The target is a DUF306 domain-containing protein from Flavobacterium.

Target sequence: MKKIIAIFSITAIALTGCRSAKATQPMDLLTANVWELSSINGKAVDAASNRNGLPTASFNTELKISGNGGCNTYSGSYNLNEDGGINISQIMSTKMFCEGSIENEYFKELGKVNMAKIYKNKLTLMEGVEERLVFVPKK

Starting binder, a nanobody numbered sequentially along its chain: EVQLVESGGGLVQPGRSLTLSCAASGSISGGYLLGWYRQAPGKQRELVAAILGGRTSYADSVKGRFTISRDNAKNSIYLQMNSLRPEDTALYYCARERLLLGDESYWGQGTQVTVSS

Here is the predicted structure of the unmutated complex.
């Protein structure tokens, strides 16, 4: 009567032993913060003049942007190249009226930008070499 | 770590031309923004010319007068400046930047350009 001992040699080699630490990816910094507008077209935004709140932008890994434009909430789409090329499109917002809001200028510039730079905790959205929107992390 | 060294600055008369050079100690190929910045006294540093992804961009104040170029084999970046004006007077810096990875940007020490009669 039987004696079959199949010694299964487990070749489960620890193939993970050569893995190095994962490098930071371009999207990691962009998606890590809610970004709060600090200037538009070289002009600092003034909290006193923006009593409904400063514009914000949040980018997610599904290539969506959302936030507050200074009056209305908004959403849209973005594309991002590894080298910093960006395109923001299909911006849709709620339709409240806020007198004196910078929202229309913000949305206009947001649709024109084509480069994104992150340096020293600032996000700069640019049209060519022109800085259009500068953001800092929102707390 | 990359070192950048600018050269070719000097004193020139209005309407003349000047070529700035930037020698990099490492590769300038890849997903980098290659740029020339300038800073005039009492003003903020501004990006005036850039190469990114094979495309060039220029500030409106220099468009049609300045041309940025590169030589990857020599790890060098150039700025051809034509039709110079007194308002082009500034300290000019080259840069190699990784736009979305904020800690991999390198800058030169600058070269002075002075345009005066």
């Amino acid at each position: 009567m039987k004696k079959i001992i199949a010694i299964f040699s487990i070749t489960a080699i620890a193939l993970t032993g050569c893995r190095s630490a994962k490098a930071t990816q371009p999207m990691d910094l962009l998606t890590a913060n809610v970004w709060e507008l600090s200037s538009i077209n070289g002009k600092a935004v003034d909290a006193a003049s923006n009593r409904n709140g400063l514009p914000t932008a949040s980018f997610n890994t599904e290539l969506k942007i959302s936030g507050n434009g200074g009056c209305n909430t908004y959403s849209g789409s973005y594309n991002l190249n590894e080298d910093g090329g960006i395109n923001i499109s299909q911006i849709m917002s709620t339709k409240m009226f806020c007198e004196g809001s910078i929202e229309n200028e913000y949305f206009k510039e947001l649709g024109k930008v084509n480069m994104a730079k992150i340096y020293k905790n600032k996000l700069t959205l640019m049209e060519g070499v022109e800085e259009r929107l500068v953001f800092v992390p929102k707390k | 770590e990359v070192q950048l060294v600018e050269s070719g600055g000097g004193l020139v008369q209005p309407g003349r031309s000047l070529t700035l050079s930037c020698a990099a100690s490492g590769s300038i190929s890849g997903g980098y923004l290659l740029g020339w910045y300038r800073q005039a006294p009492g003003k903020q540093r501004e990006l005036v010319a850039a190469i990114l992804g094979g495309r060039t961009s220029y500030a409106d104040s220099v468009k049609g007068r300045f041309t940025i170029s590169r030589d990857n084999a020599k790890n060098s970046i150039y700025l051809q400046m034509n039709s110079l004006r007194p308002e082009d007077t500034a300290l000019y810096y080259c840069a190699r930047e990784r736009l979305l990875l904020g800690d991999e940007s390198y800058w030169g020490q600058g070269t002075q350009v002075t345009v005066s009669s």

All structures and binding outcomes here are computed predictions, not measurements.

Trial 1. Would you expect S105W to help this binder engage the target?

Result: No, it is predicted to hinder engagement. The binder's S105, in CDR3, only grazes target Y119, whereas tryptophan lies against target K117. Since K117 also pairs with binder Y37 and E97, the bulky ring may disturb those interactions. The starting design stays.

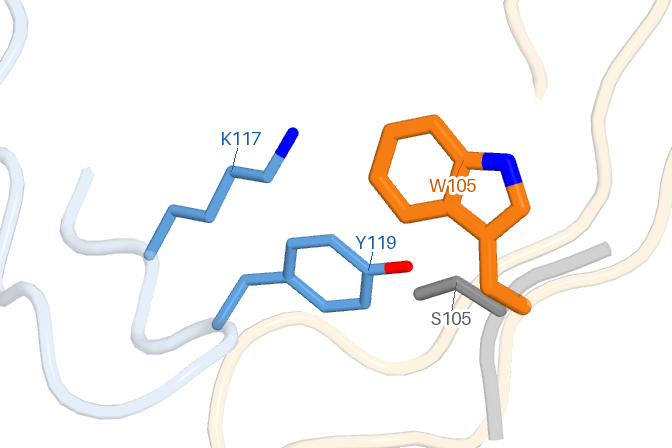
S105W beside target K117 and Y119, with the old side chain in gray, the new one in orange and target residues in blue. Throughout, dashed lines are the polar contacts of just the one model drawn; the discussion ignores those that don't recur across predictions.

Trial 2. In your opinion, does the L99F variant bind more strongly or more poorly than the best design so far?

Result: Far more poorly, according to the prediction. In CDR3, binder L99 rests against target G84 and K117 and makes a backbone-to-backbone hydrogen bond with target I118. With phenylalanine, the binder cannot be placed reliably. A rigid ring may not fit where the backbones come so close.

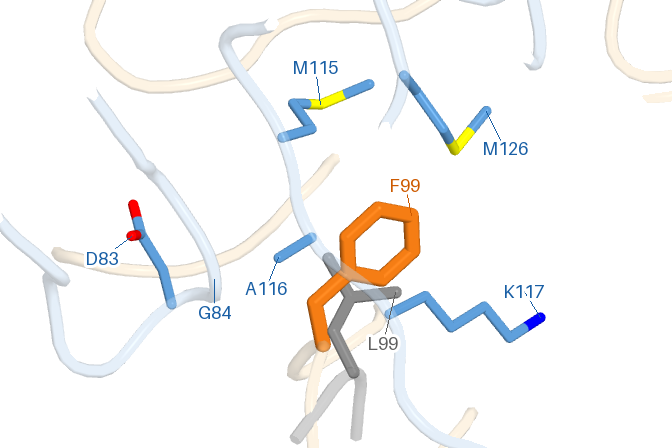
L99F among target G84, M115, A116 and K117.

Trial 3. Suppose L52N were introduced into the binder. What would happen to its binding?

Result: Little difference is predicted. Binder L52, in CDR2, touches target D83 and M115. Asparagine keeps these contacts and adds a hydrogen bond to the D83 backbone. The cost of taking a polar amide out of water may cancel what the bond offers. L52 is retained.

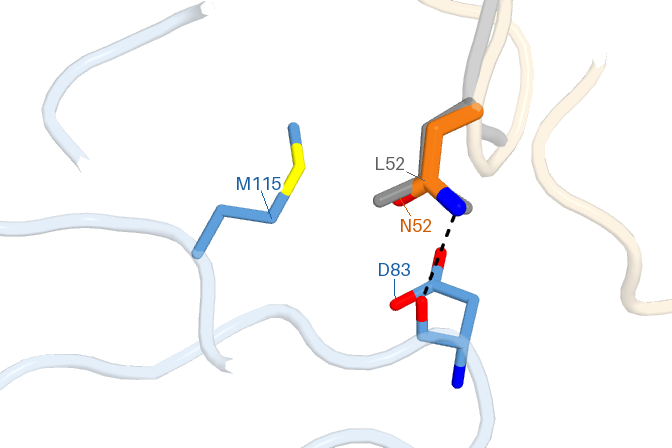
L52N next to target D83 and M115.

Trial 4. Is L100Y good news or bad news for binding?

Result: Very bad news, as modelled. Binder L100, in CDR3, nestles among target P26, L80, G84, A116 and I118, a largely nonpolar pocket. The tyrosine variant has no dependable binding arrangement, perhaps because its ring and hydroxyl suit neither the shape nor the chemistry of that pocket.

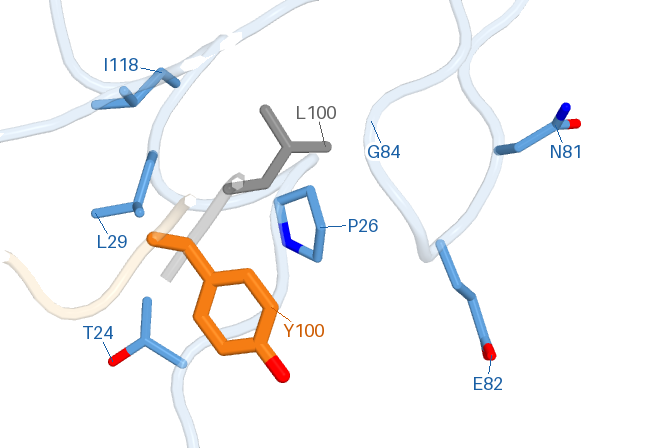
L100Y with target residues including P26, L29, G84 and I118.

Trial 5. Rate S57Y: helps, hurts, or neutral?

Result: It helps predicted binding. In CDR2, binder S57 contacts target G128, while tyrosine reaches target M115 as well. Methionine is a good partner for an aromatic ring, and covering it plausibly explains the gain. S57Y is carried forward.

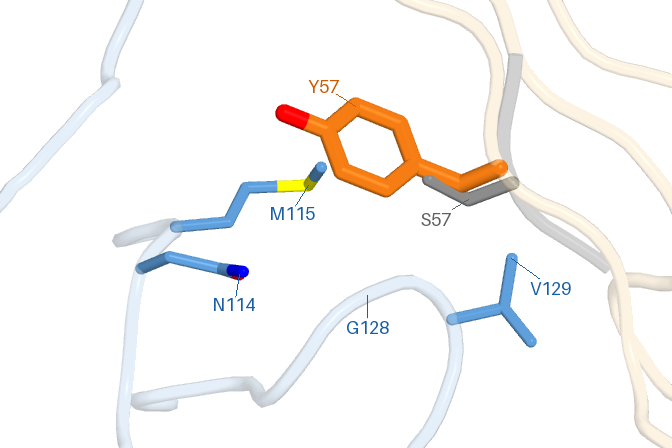
S57Y near target N114, M115, G128 and V129.

Trial 6. Quick check on Y57I: gain, loss, or wash?

Result: A large predicted loss. Binder Y57 lies against target M115 and G128, but isoleucine leaves the binder's placement uncertain. Even serine supports a defined complex, so the missing ring is unlikely to be the whole story. Isoleucine's branching next to the backbone may fit badly. Y57 stays.

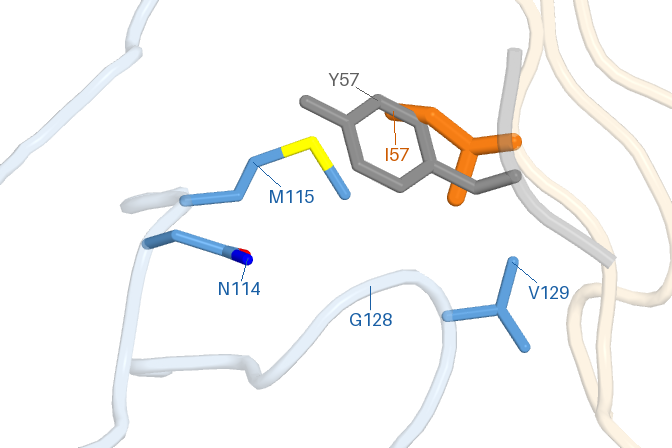
Y57I near target N114, M115, G128 and V129.

Trial 7. Would you expect G53R to help the binder engage the target?

Result: Yes, it is expected to help. Binder G53, in CDR2, has no side chain and hardly reaches target D83. Arginine lies against that loop residue and forms a salt bridge with it, so the pairing of opposite charges is the likely benefit. G53R joins S57Y in the best design so far.

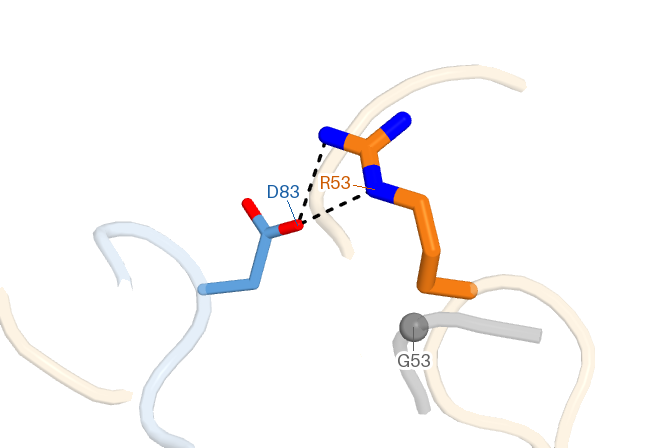
G53R beside target D83.

Trial 8. A colleague asks how the E97S variant compares with the best design so far. What is your opinion?

Result: It is predicted to bind far more poorly. Binder E97, in CDR3, forms a salt bridge with target K117. Serine is shorter and uncharged, and the variant yields no trustworthy complex. Losing the partner for K117 is a plausible cause, and E97 is kept.

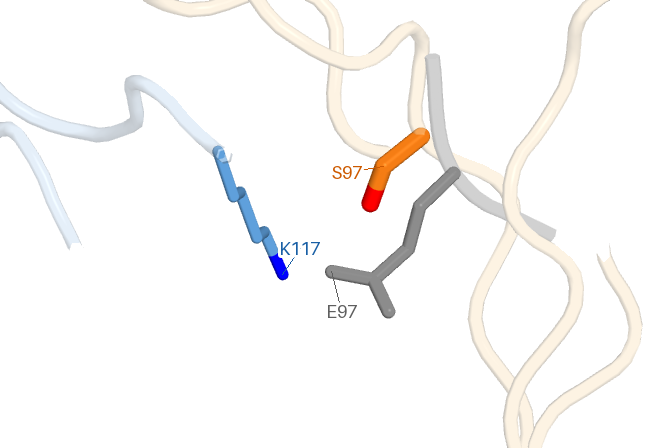
E97S beside target K117.

Trial 9. Suppose the binder carried R53Y. What would happen to its binding?

Result: It would be expected to weaken sharply. Tyrosine still rests against target D83, as binder R53 does, but the salt bridge is gone. This suggests that arginine's value lies in its charge more than in filling space. R53 remains.

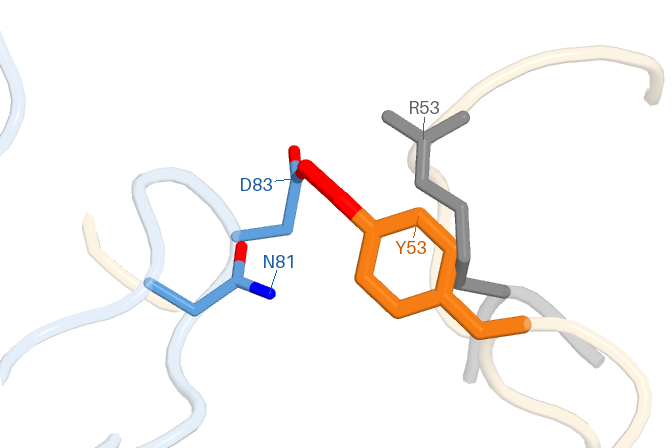
R53Y with target N81 and D83.

Trial 10. Would L100F be good or bad news for binding?

Result: Bad news, with a steep computed drop. Binder L100 fits among target P26, L80, G84, A116 and I118, whereas the phenylalanine variant cannot be positioned with confidence. Phenylalanine lacks tyrosine's hydroxyl, so ring size or shape now looks like a problem the two share.

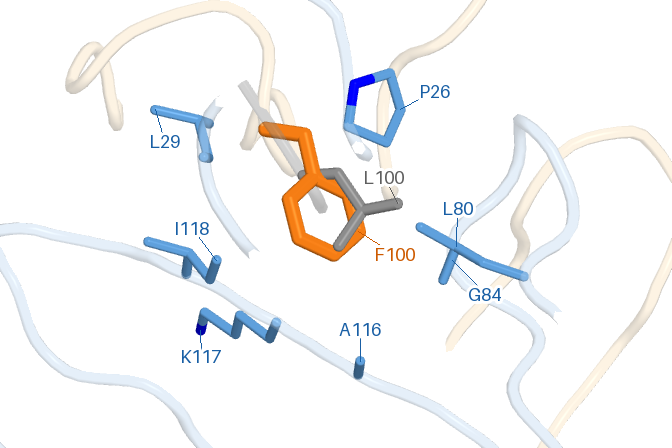
L100F among target P26, L80, G84, A116 and I118.

Trial 11. Rate L100Q: helps, hurts, or neutral?

Result: It hurts predicted binding badly. Glutamine is close in size to binder L100, yet no reliable complex emerges with it. Its polar amide probably finds too little compensation for leaving water among nonpolar target side chains such as L80 and I118.

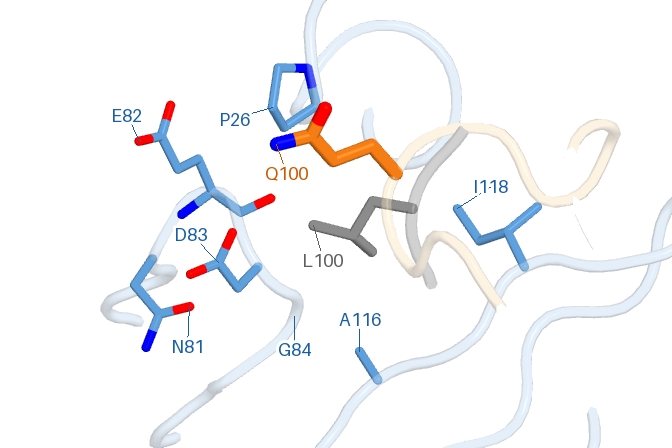
L100Q laid onto the earlier design's pose, near target P26, G84, A116 and I118.

Trial 12. Quick check on L100A: gain, loss, or wash?

Result: A heavy loss in the prediction. Alanine keeps binder position 100 nonpolar, but the binding arrangement again becomes uncertain. A methyl group is presumably too short to span the target pocket from P26 to A116 as leucine does. L100 stays.

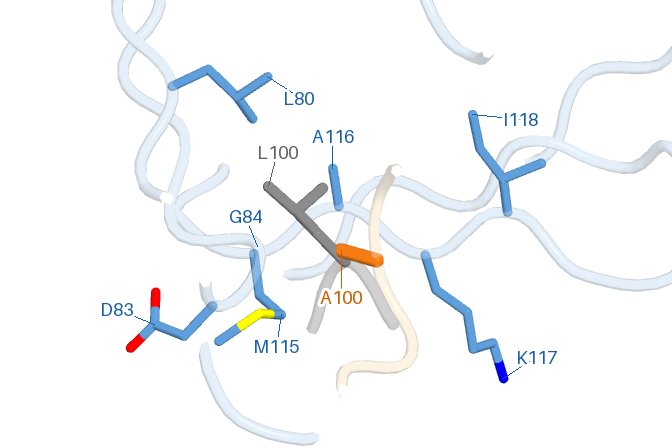
L100A with target L80, G84, A116 and I118.

Trial 13. Would you expect G31I to help the binder engage its target?

Result: Yes, modelled engagement improves. Binder G31, in CDR1, only brushes target D83, while isoleucine settles against both E82 and D83. Acidic residues also have nonpolar carbon atoms, and covering these may account for the gain. G31I is carried forward with G53R and S57Y.

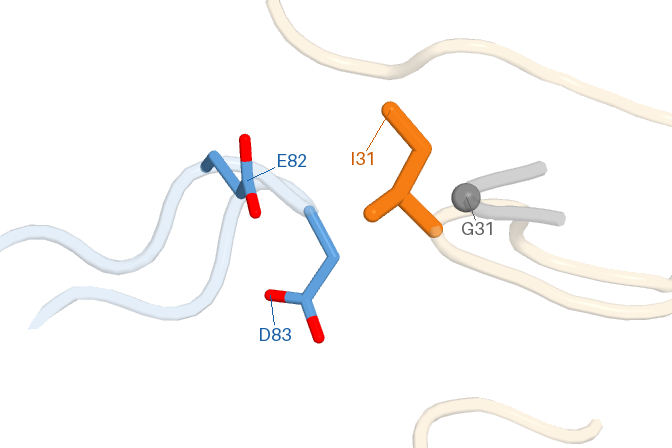
G31I next to target E82 and D83.

Trial 14. In your view, does the E97Q variant bind more strongly or more poorly than the best design so far?

Result: Far more poorly, as computed. Glutamine keeps the shape of binder E97 without its charge, and the variant has no convincing placement. In the best design so far, however, E97 only skims target K117, so direct contacts do not explain so large a drop. The charge may act at longer range or help organize CDR3. E97 is kept.

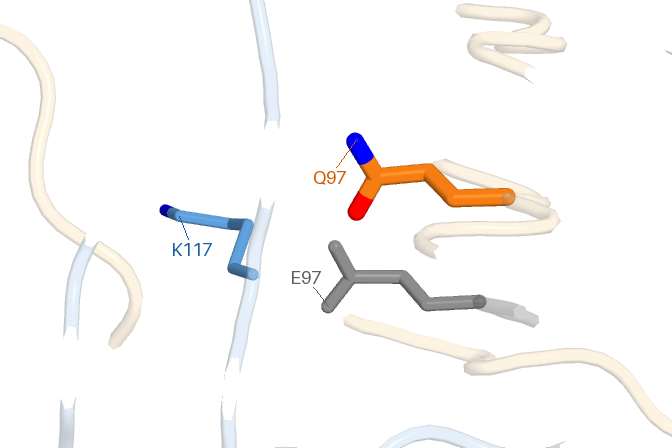
E97Q beside target K117.

Trial 15. Suppose Y58W were introduced. What would happen to binding?

Result: It is predicted to weaken. Binder Y58, in CDR2, makes only glancing contact with target V129, and tryptophan does no more. The contacts leave this loss unexplained, and Y58 is retained.

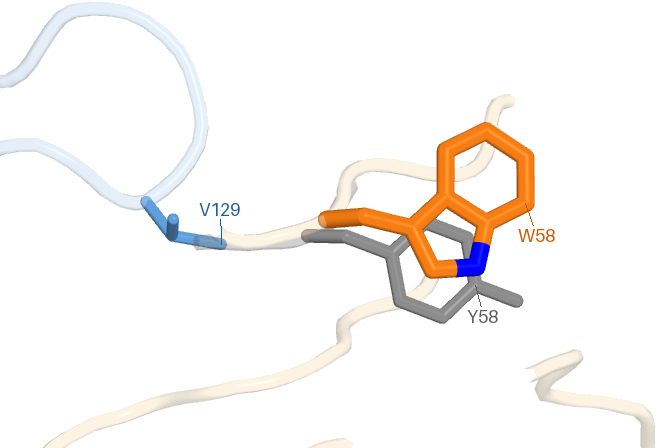
Y58W beside target V129.

The best design overall is G31I+G53R+S57Y. Its predicted binding is far better than that of the starting binder, and its interface is modelled with confidence.

Final sequence: EVQLVESGGGLVQPGRSLTLSCAASGSISGIYLLGWYRQAPGKQRELVAAILRGRTYYADSVKGRFTISRDNAKNSIYLQMNSLRPEDTALYYCARERLLLGDESYWGQGTQVTVSS

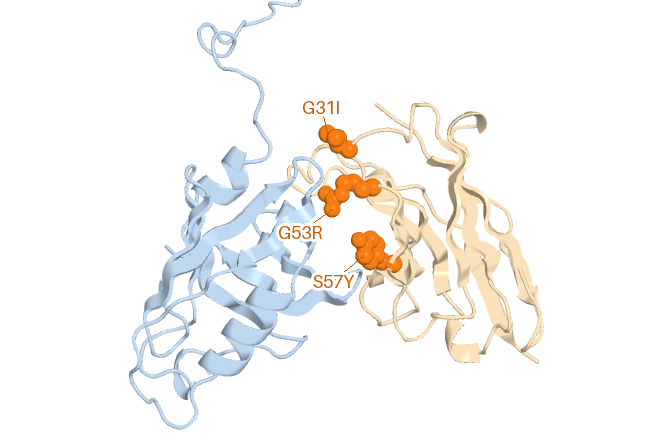
The whole final complex, with the target in pale blue, the binder in pale orange and the side chains of G31I+G53R+S57Y as orange spheres.

Against this target, the predictions favor a closely fitted, nonpolar stretch of CDR3. In the final design, binder L100 sits among target P26, L80, G84 and A116, and binder L99 lies against target G84, M115 and K117. Binder L101 meets target T24 and L29, while the backbones of binder L99 and G102 hydrogen-bond to that of target I118.

Around this core, they favor a positive arginine at binder position 53 for target D83, an isoleucine at 31 against target E82 and D83, and a tyrosine at 57 over target M115 and G128. Binder L33 and L47 add contact with target M115 and V129, respectively, though neither is varied here. Binder position 52 accepts leucine or asparagine about equally, and 97 prefers negatively charged glutamate even though its salt bridge is not present in every model.

The binder changes that the predictions most disfavor are an aromatic ring at 99 or 100, a small or polar side chain at 100, isoleucine at 57, and loss of charge at 53 or 97. Tryptophan at 58 or 105 is also best avoided, though its predicted cost is smaller.